An asparagine on one helix sits at the heart of this site, with hydrophobic side chains beside it and a strand of charged and polar residues beyond. The target is an Lrp/AsnC ligand binding domain-containing protein from Shimia, and the binder is a nanobody. Every structure and outcome here is computed, and no binding has been measured.

Target sequence: MSTCVFIQIRCRPGTTYRVAEEIALKEIHSELFSTSGEYDLLMKLYIPKDADVGKYINEKLLDIDGIERTLTTLTFKAF

Starting nanobody: QVQLVESGGGLVQAGGSLRLSCAASGRTSSLNFMGWFRQAQGKEREFVATIELSNGDTYYTNSVKGRFTISRDDATNTVYLQMNSLKPEDTAIYYCAATSSADYDLGIFEGDYDYWGQGTQVTVSS

Modelled complex:
Amino acid sequence: MSTCVFIQIRCRPGTTYRVAEEIALKEIHSELFSTSGEYDLLMKLYIPKDADVGKYINEKLLDIDGIERTLTTLTFKAF
Amino acid sequence: QVQLVESGGGLVQAGGSLRLSCAASGRTSSLNFMGWFRQAQGKEREFVATIELSNGDTYYTNSVKGRFTISRDDATNTVYLQMNSLKPEDTAIYYCAATSSADYDLGIFEGDYDYWGQGTQVTVSS
């Protein structure tokens, strides 16, 4: 069983396609969308049940150039 | 309001060591991460290392793993960056930074950080 999280990603100007491409190449996400508003991308991913959520995400995103900031949303139950 | 003061920068030969210090003062009880970024001349500021204050977890950019160690002194609200096996490419202005933000900052991105020090120069000669 795994934990579903959503991550909104704000990219530095001009980097959004590169960031999305790197996320796809690293196969991090289950779904990835471009979005309007304060953030540029919305990523859905599954984290192993016993993993530290923050550590898991940081290790996946550490080497991706172009990310300015993220906002992580945890989920508890799917309906 | 938080103030950050770095110290310990300087000139060192390749292969040498330096220890940077960052003292936090003010409303420090709400800080989540304290860490280090660096900016070489002509380049964007990049993440170096950070420590999550609630649990002591540390994160490093790959180019410094095994050479740099971040640590903290809870009693003095001070974090340290021990830099060993220094290389000329480590030459940069090193900035201490701290997050005051809430539950979901990841601590590895420049935009996560609300408070910044003035920077301290580290120069590694070959």

Numbering runs sequentially along each chain, not by an antibody scheme, and mutations always refer to the binder. At the start, the binder's Tyr59 in CDR2 and Leu106 and Ile108 in CDR3 surround that asparagine, the target's Asn58. CDR3 then continues along the target's strand at Glu68, Arg69 and Thr70.

## Step 1: Positions 33, 109 and 112

F33Y/F109H/D112N is predicted to be favorable for binding. In CDR1, Phe33 has no lasting contact, whereas Tyr33 hydrogen-bonds to the target's Asn58. In CDR3, His109 keeps phenylalanine's packing against the target's Leu61 and Ile67 but gives up Glu68 and Thr70. Asn112, replacing a peripheral aspartate, rests on the target's Arg69 and hydrogen-bonds to the backbone and side chain of Thr70. The new bonds plausibly help, though no mutation can be credited alone. All three are carried forward.

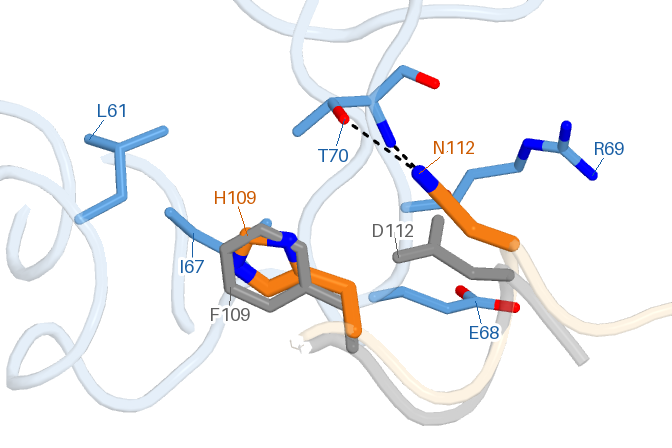
F109H and D112N near the target's Leu61, Ile67, Glu68, Arg69 and Thr70, with old side chains gray, new ones orange and target residues blue. Here and below, any dashes link polar atoms that lie close in one sampled model; the text follows the consensus of the predictions, so the two can differ.

## Step 2: Position 111

G111W makes predicted binding much weaker than in the best design so far, and is discarded. Gly111 in CDR3 uses its backbone to hydrogen-bond with the target's Arg69 and the backbone of Glu68. With tryptophan, the binder cannot be placed reliably. So close an approach probably leaves no room for a side chain.

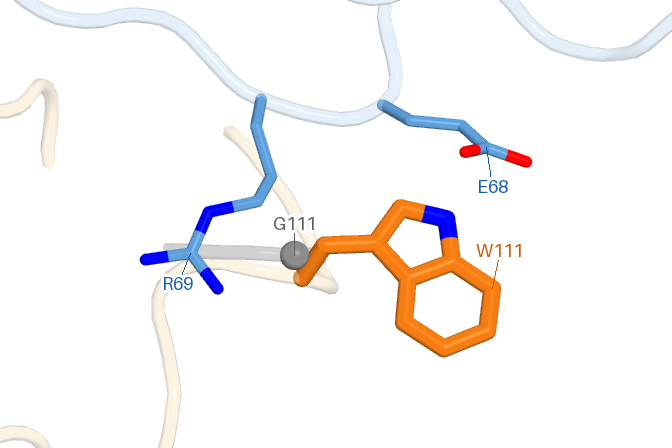
G111W beside the target's Glu68 and Arg69.

## Step 3: Positions 59, 110 and 111

Bearing Y59H/E110P/G111P, the binder is expected to bind far less strongly, so the set is dropped. Tyr59 normally lies against the target's Lys55, Asn58 and Glu59, while Glu110 only grazes the target's Glu68. The variant's position is uncertain. Proline restricts the backbone and lacks an amide hydrogen, which could disrupt the bonds at 111, but the mutations are not separated here.

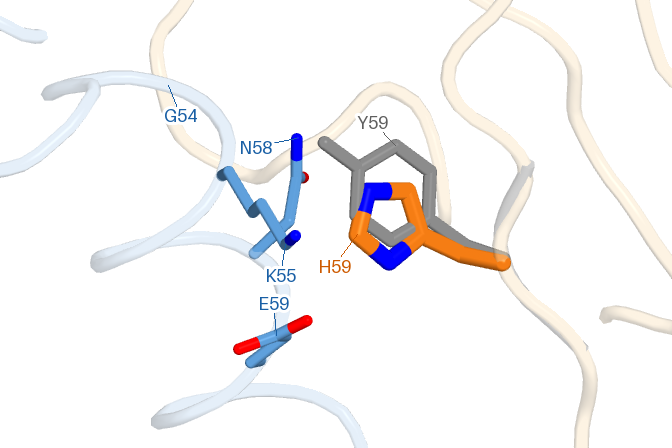
Y59H, overlaid on the earlier design's pose, with the target's Gly54, Lys55, Asn58 and Glu59.

## Step 4: Position 107

Should G107S be adopted, the target is predicted to be held more weakly, so glycine stays. The backbone of Gly107 in CDR3 hydrogen-bonds to the target's Asn58, and serine also bonds to it. However, the binder's Tyr33 loses its bond to Asn58, and Asn112 its bond to the target's Thr70 side chain. The added side chain may shift the fit, at a cost that new framework contacts with the target's Arg12 do not repay.

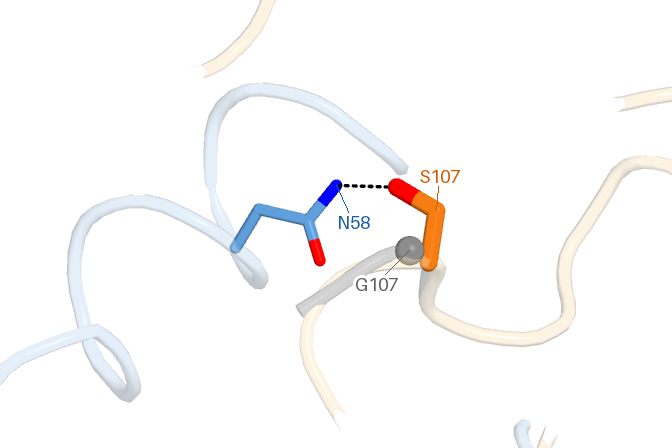
G107S next to the target's Asn58.

## Step 5: Position 59

I'd call Y59H alone a predicted loser for binding, and it is not kept. No dependable arrangement of the complex emerges. The smaller ring may fail to cover the target's Lys55, Asn58 and Glu59 as tyrosine does. The loss is milder than in step 3, suggesting that the prolines add harm there.

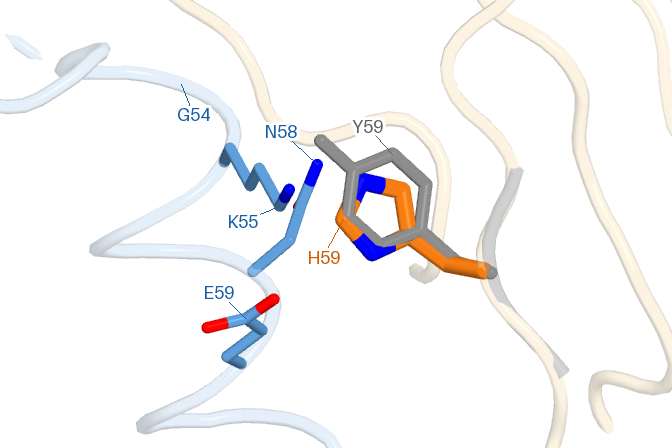
Y59H facing the target's Gly54, Lys55, Asn58 and Glu59.

## Step 6: Positions 110 and 111

The sequence containing E110Q/G111S is modelled to bind much more loosely and is rejected. Its contacts cannot be read with confidence. Since the binder's Glu110 contributes little contact, the likelier cause is losing Gly111: even serine may obstruct the backbone's approach to the target's Glu68 and Arg69.

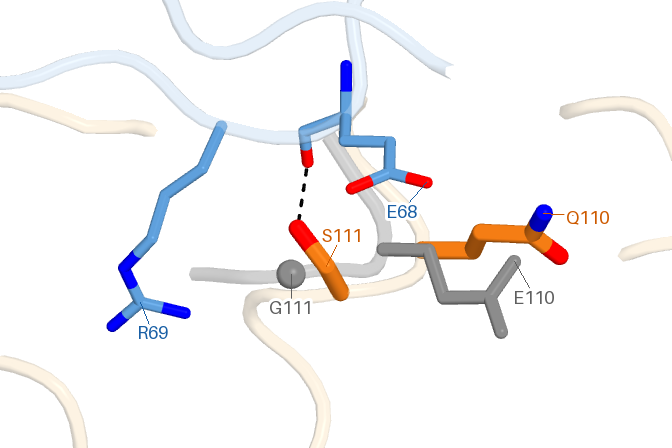
E110Q and G111S alongside the target's Glu68 and Arg69.

## Step 7: Position 110

E110H is predicted to be roughly neutral for binding, and the best design so far stands. Histidine, like glutamate, only brushes the target's Glu68. Removing the negative charge without forming a new interaction here apparently achieves little.

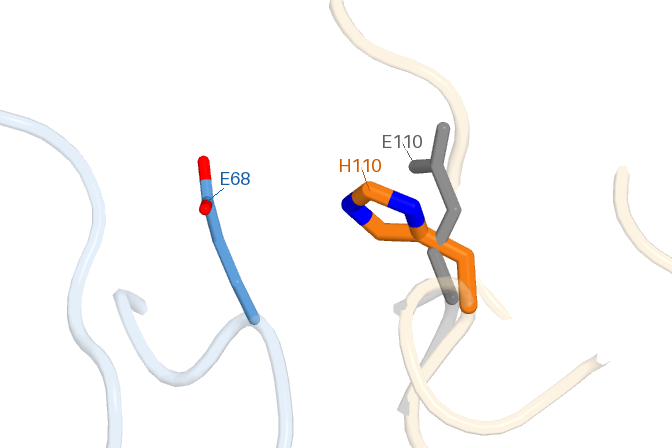
E110H near the target's Glu68.

## Step 8: Positions 106 and 109

L106Y/H109M makes computed binding weaker and is set aside. The binder's Leu106 nestles against the target's Ile57, Asn58 and Thr70, and His109 against Leu61 and Ile67. The variant has no trustworthy placement. Tyrosine may be too bulky, or methionine a poor substitute for a flat ring.

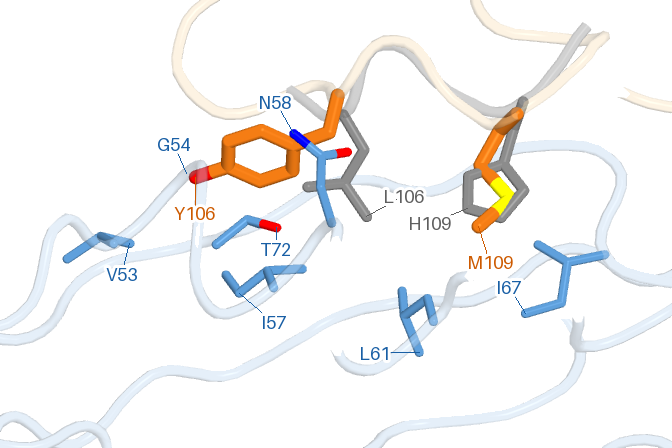
L106Y and H109M among target residues including Ile57, Asn58, Leu61 and Ile67.

## Step 9: Positions 106, 108 and 109

With L106R/I108R/H109R, the binder is predicted to bind far less strongly, and none is retained. The original CDR3 residues cover a largely hydrophobic patch, with Ile108 on the target's Asn58, Leu61 and Leu62. The variant does not settle into a reliable pose, probably because burying several positive charges there is costly.

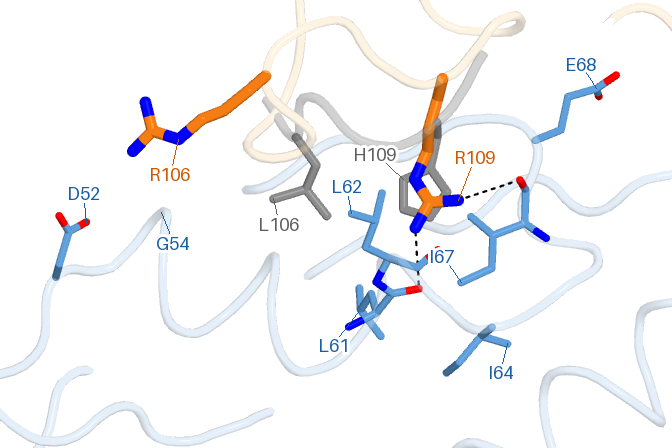
L106R and H109R with target residues including Leu61, Leu62, Ile67 and Glu68.

## Step 10: Position 59

Should Y59D be adopted, the target is expected to be held more weakly, so tyrosine remains. Aspartate forms a salt bridge with the target's Lys55 and a hydrogen bond with Asn58. Yet the ring's packing disappears, as do the bonds from the binder's Tyr33 and Gly107 to Asn58. Together with Y59H, this suggests that tyrosine's broad surface matters more than a charge pair.

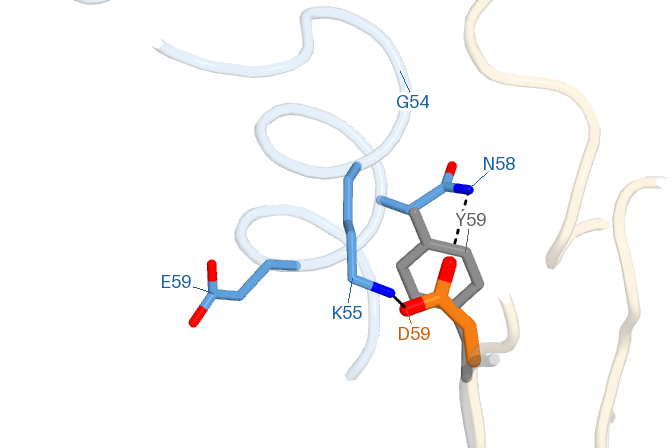
Y59D opposite the target's Gly54, Lys55, Asn58 and Glu59.

## Step 11: Position 110

I'd call E110R a predicted winner for binding, and it joins the best design so far. Where glutamate hardly reaches the target's Glu68, arginine lies against it and forms a salt bridge. Its length and positive charge seem to supply what histidine does not, outweighing repulsion from the target's nearby Arg12.

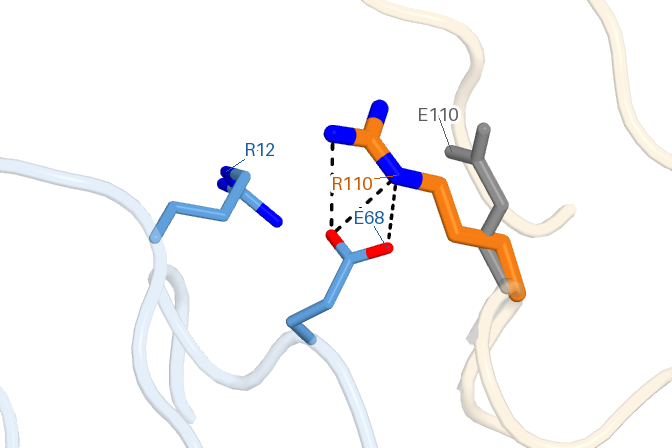
E110R with the target's Arg12 and Glu68.

## Step 12: Positions 110 and 112

The sequence containing R110E/N112F is predicted to bind far more loosely and is discarded. Reverting to glutamate removes the salt bridge with the target's Glu68. Phenylalanine cannot reproduce asparagine's hydrogen bonds to the target's Thr70 and only skims the strand. The binder's Tyr33 and Gly107 also release the target's Asn58. New contacts from the binder's Asp103 and Tyr104 apparently fail to compensate.

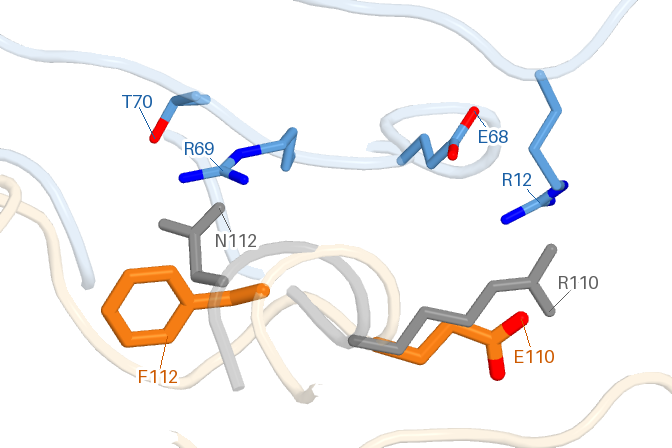
R110E and N112F near the target's Arg12, Glu68, Arg69 and Thr70.

## Step 13: Positions 59, 106 and 109

Y59R/L106V/H109L is computed to be very unfavorable for binding and is dropped. The complex is too uncertain to reveal new contacts. Arginine would bring a positive charge near the target's Lys55, and leucine removes the ring lying on the target's Leu61 and Ile67. Either might contribute, as might the shorter valine.

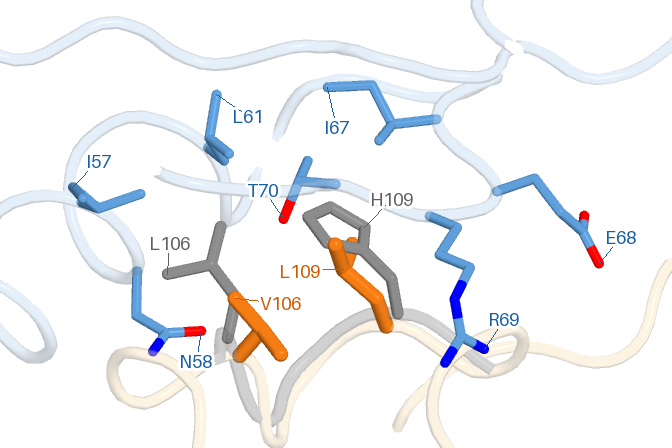
L106V and H109L with target residues including Ile57, Asn58, Leu61 and Ile67.

## Step 14: Positions 55 and 106

N55S/L106S makes predicted binding stronger, and both mutations are kept. In CDR2, Asn55 grazes the target's Asp52, while serine has no steady partner. Ser106 gives up leucine's packing on the target's Ile57 and only lightly meets Asn58 and Thr70. The binder's Asn112 also loses its bond to the Thr70 side chain. The contacts do not explain the gain, but leucine is evidently dispensable at 106.

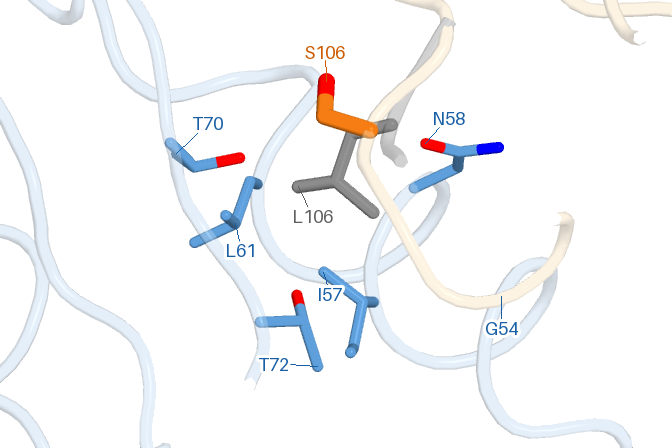
L106S near target residues including Ile57, Asn58 and Thr70.

## Step 15: Position 101

Bearing S101G, the binder is expected to bind more strongly, and the mutation is carried forward. Neither residue at this CDR3 position maintains contact with the target. Glycine might help the loop take its bound shape, but the contacts offer no explanation.

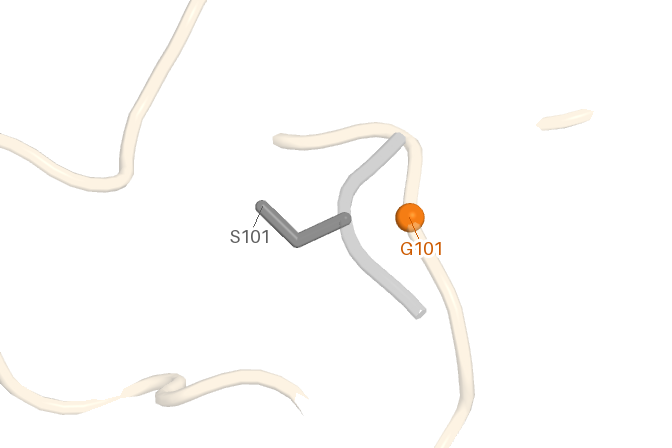
S101G, with no target residue close enough to be drawn.

## Step 16: Positions 108, 109 and 110

Should I108S/H109R/R110Y be adopted, the target is predicted to be held much more weakly, so the set is rejected. No credible pose is found. The mutations shrink the side chain covering the target's Leu61 and Leu62, put a charge by Ile67, and remove the salt bridge partner of Glu68. Their separate costs are unknown.

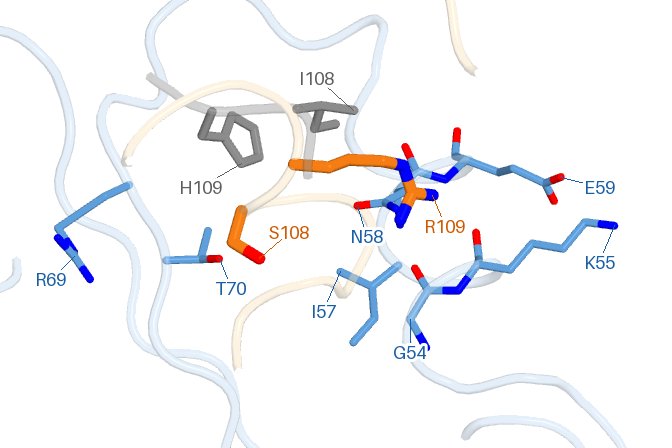
I108S and H109R, overlaid on the earlier design's pose, with target residues including Ile57, Asn58, Arg69 and Thr70.

## Step 17: Positions 108 and 110

I'd call I108L/R110D a predicted loser for binding, and it is not adopted. Leucine preserves isoleucine's contacts with the target's Asn58, Leu61 and Leu62. Aspartate trades the salt bridge with the target's Glu68 for one with Arg12. That trade is the likelier cause, although leucine is not tested alone.

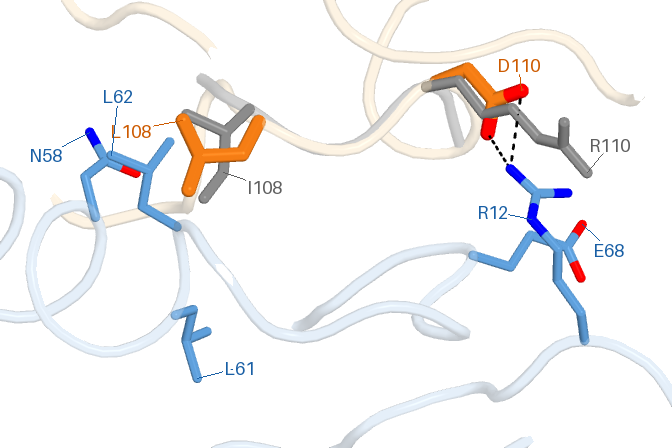
I108L and R110D with the target's Arg12, Asn58, Leu61, Leu62 and Glu68.

## What the predictions favor

The best design overall comes from step 15 and carries F33Y/N55S/S101G/L106S/F109H/E110R/D112N. It is predicted to bind far better than the start, with a confidently modelled interface.

Final nanobody: QVQLVESGGGLVQAGGSLRLSCAASGRTSSLNYMGWFRQAQGKEREFVATIELSSGDTYYTNSVKGRFTISRDDATNTVYLQMNSLKPEDTAIYYCAATSGADYDSGIHRGNYDYWGQGTQVTVSS

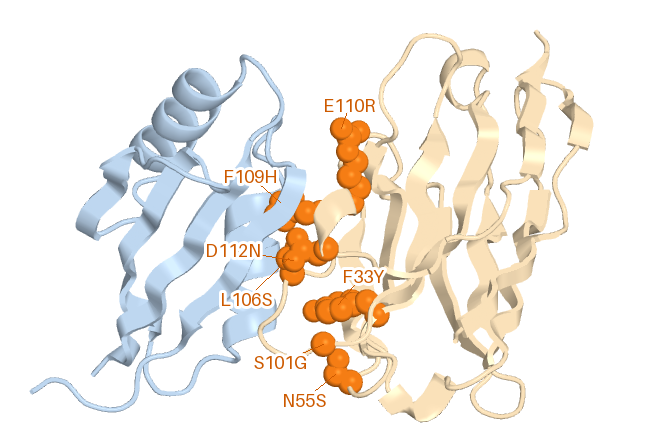
The whole final complex, with the target pale blue, the binder pale orange and side chains that differ from the start as orange spheres.

On the target's helix, the predictions favor surrounding Asn58 with hydrogen bonds from the binder's Tyr33 and Gly107 backbone, while Tyr59 covers both Asn58 and Lys55. The target's Leu61, Leu62 and Ile67 suit a branched hydrophobic residue at binder position 108 and a ring at 109. The binder's Phe47 and Tyr104, never varied, add packing on the target's Leu62 and on Val53, Thr72 and Leu74, respectively.

Along the target's strand, the favored binder residues are arginine at 110 to pair with Glu68, glycine at 111 for close backbone bonding, and asparagine at 112 to reach Thr70. Small residues at binder positions 55, 101 and 106 accompany the best predictions, for reasons that remain unclear.

The predictions argue against adding side chains at 107 or 111, replacing Tyr59, placing an acid at 110 or a bulky ring at 112, and crowding arginines onto the hydrophobic patch.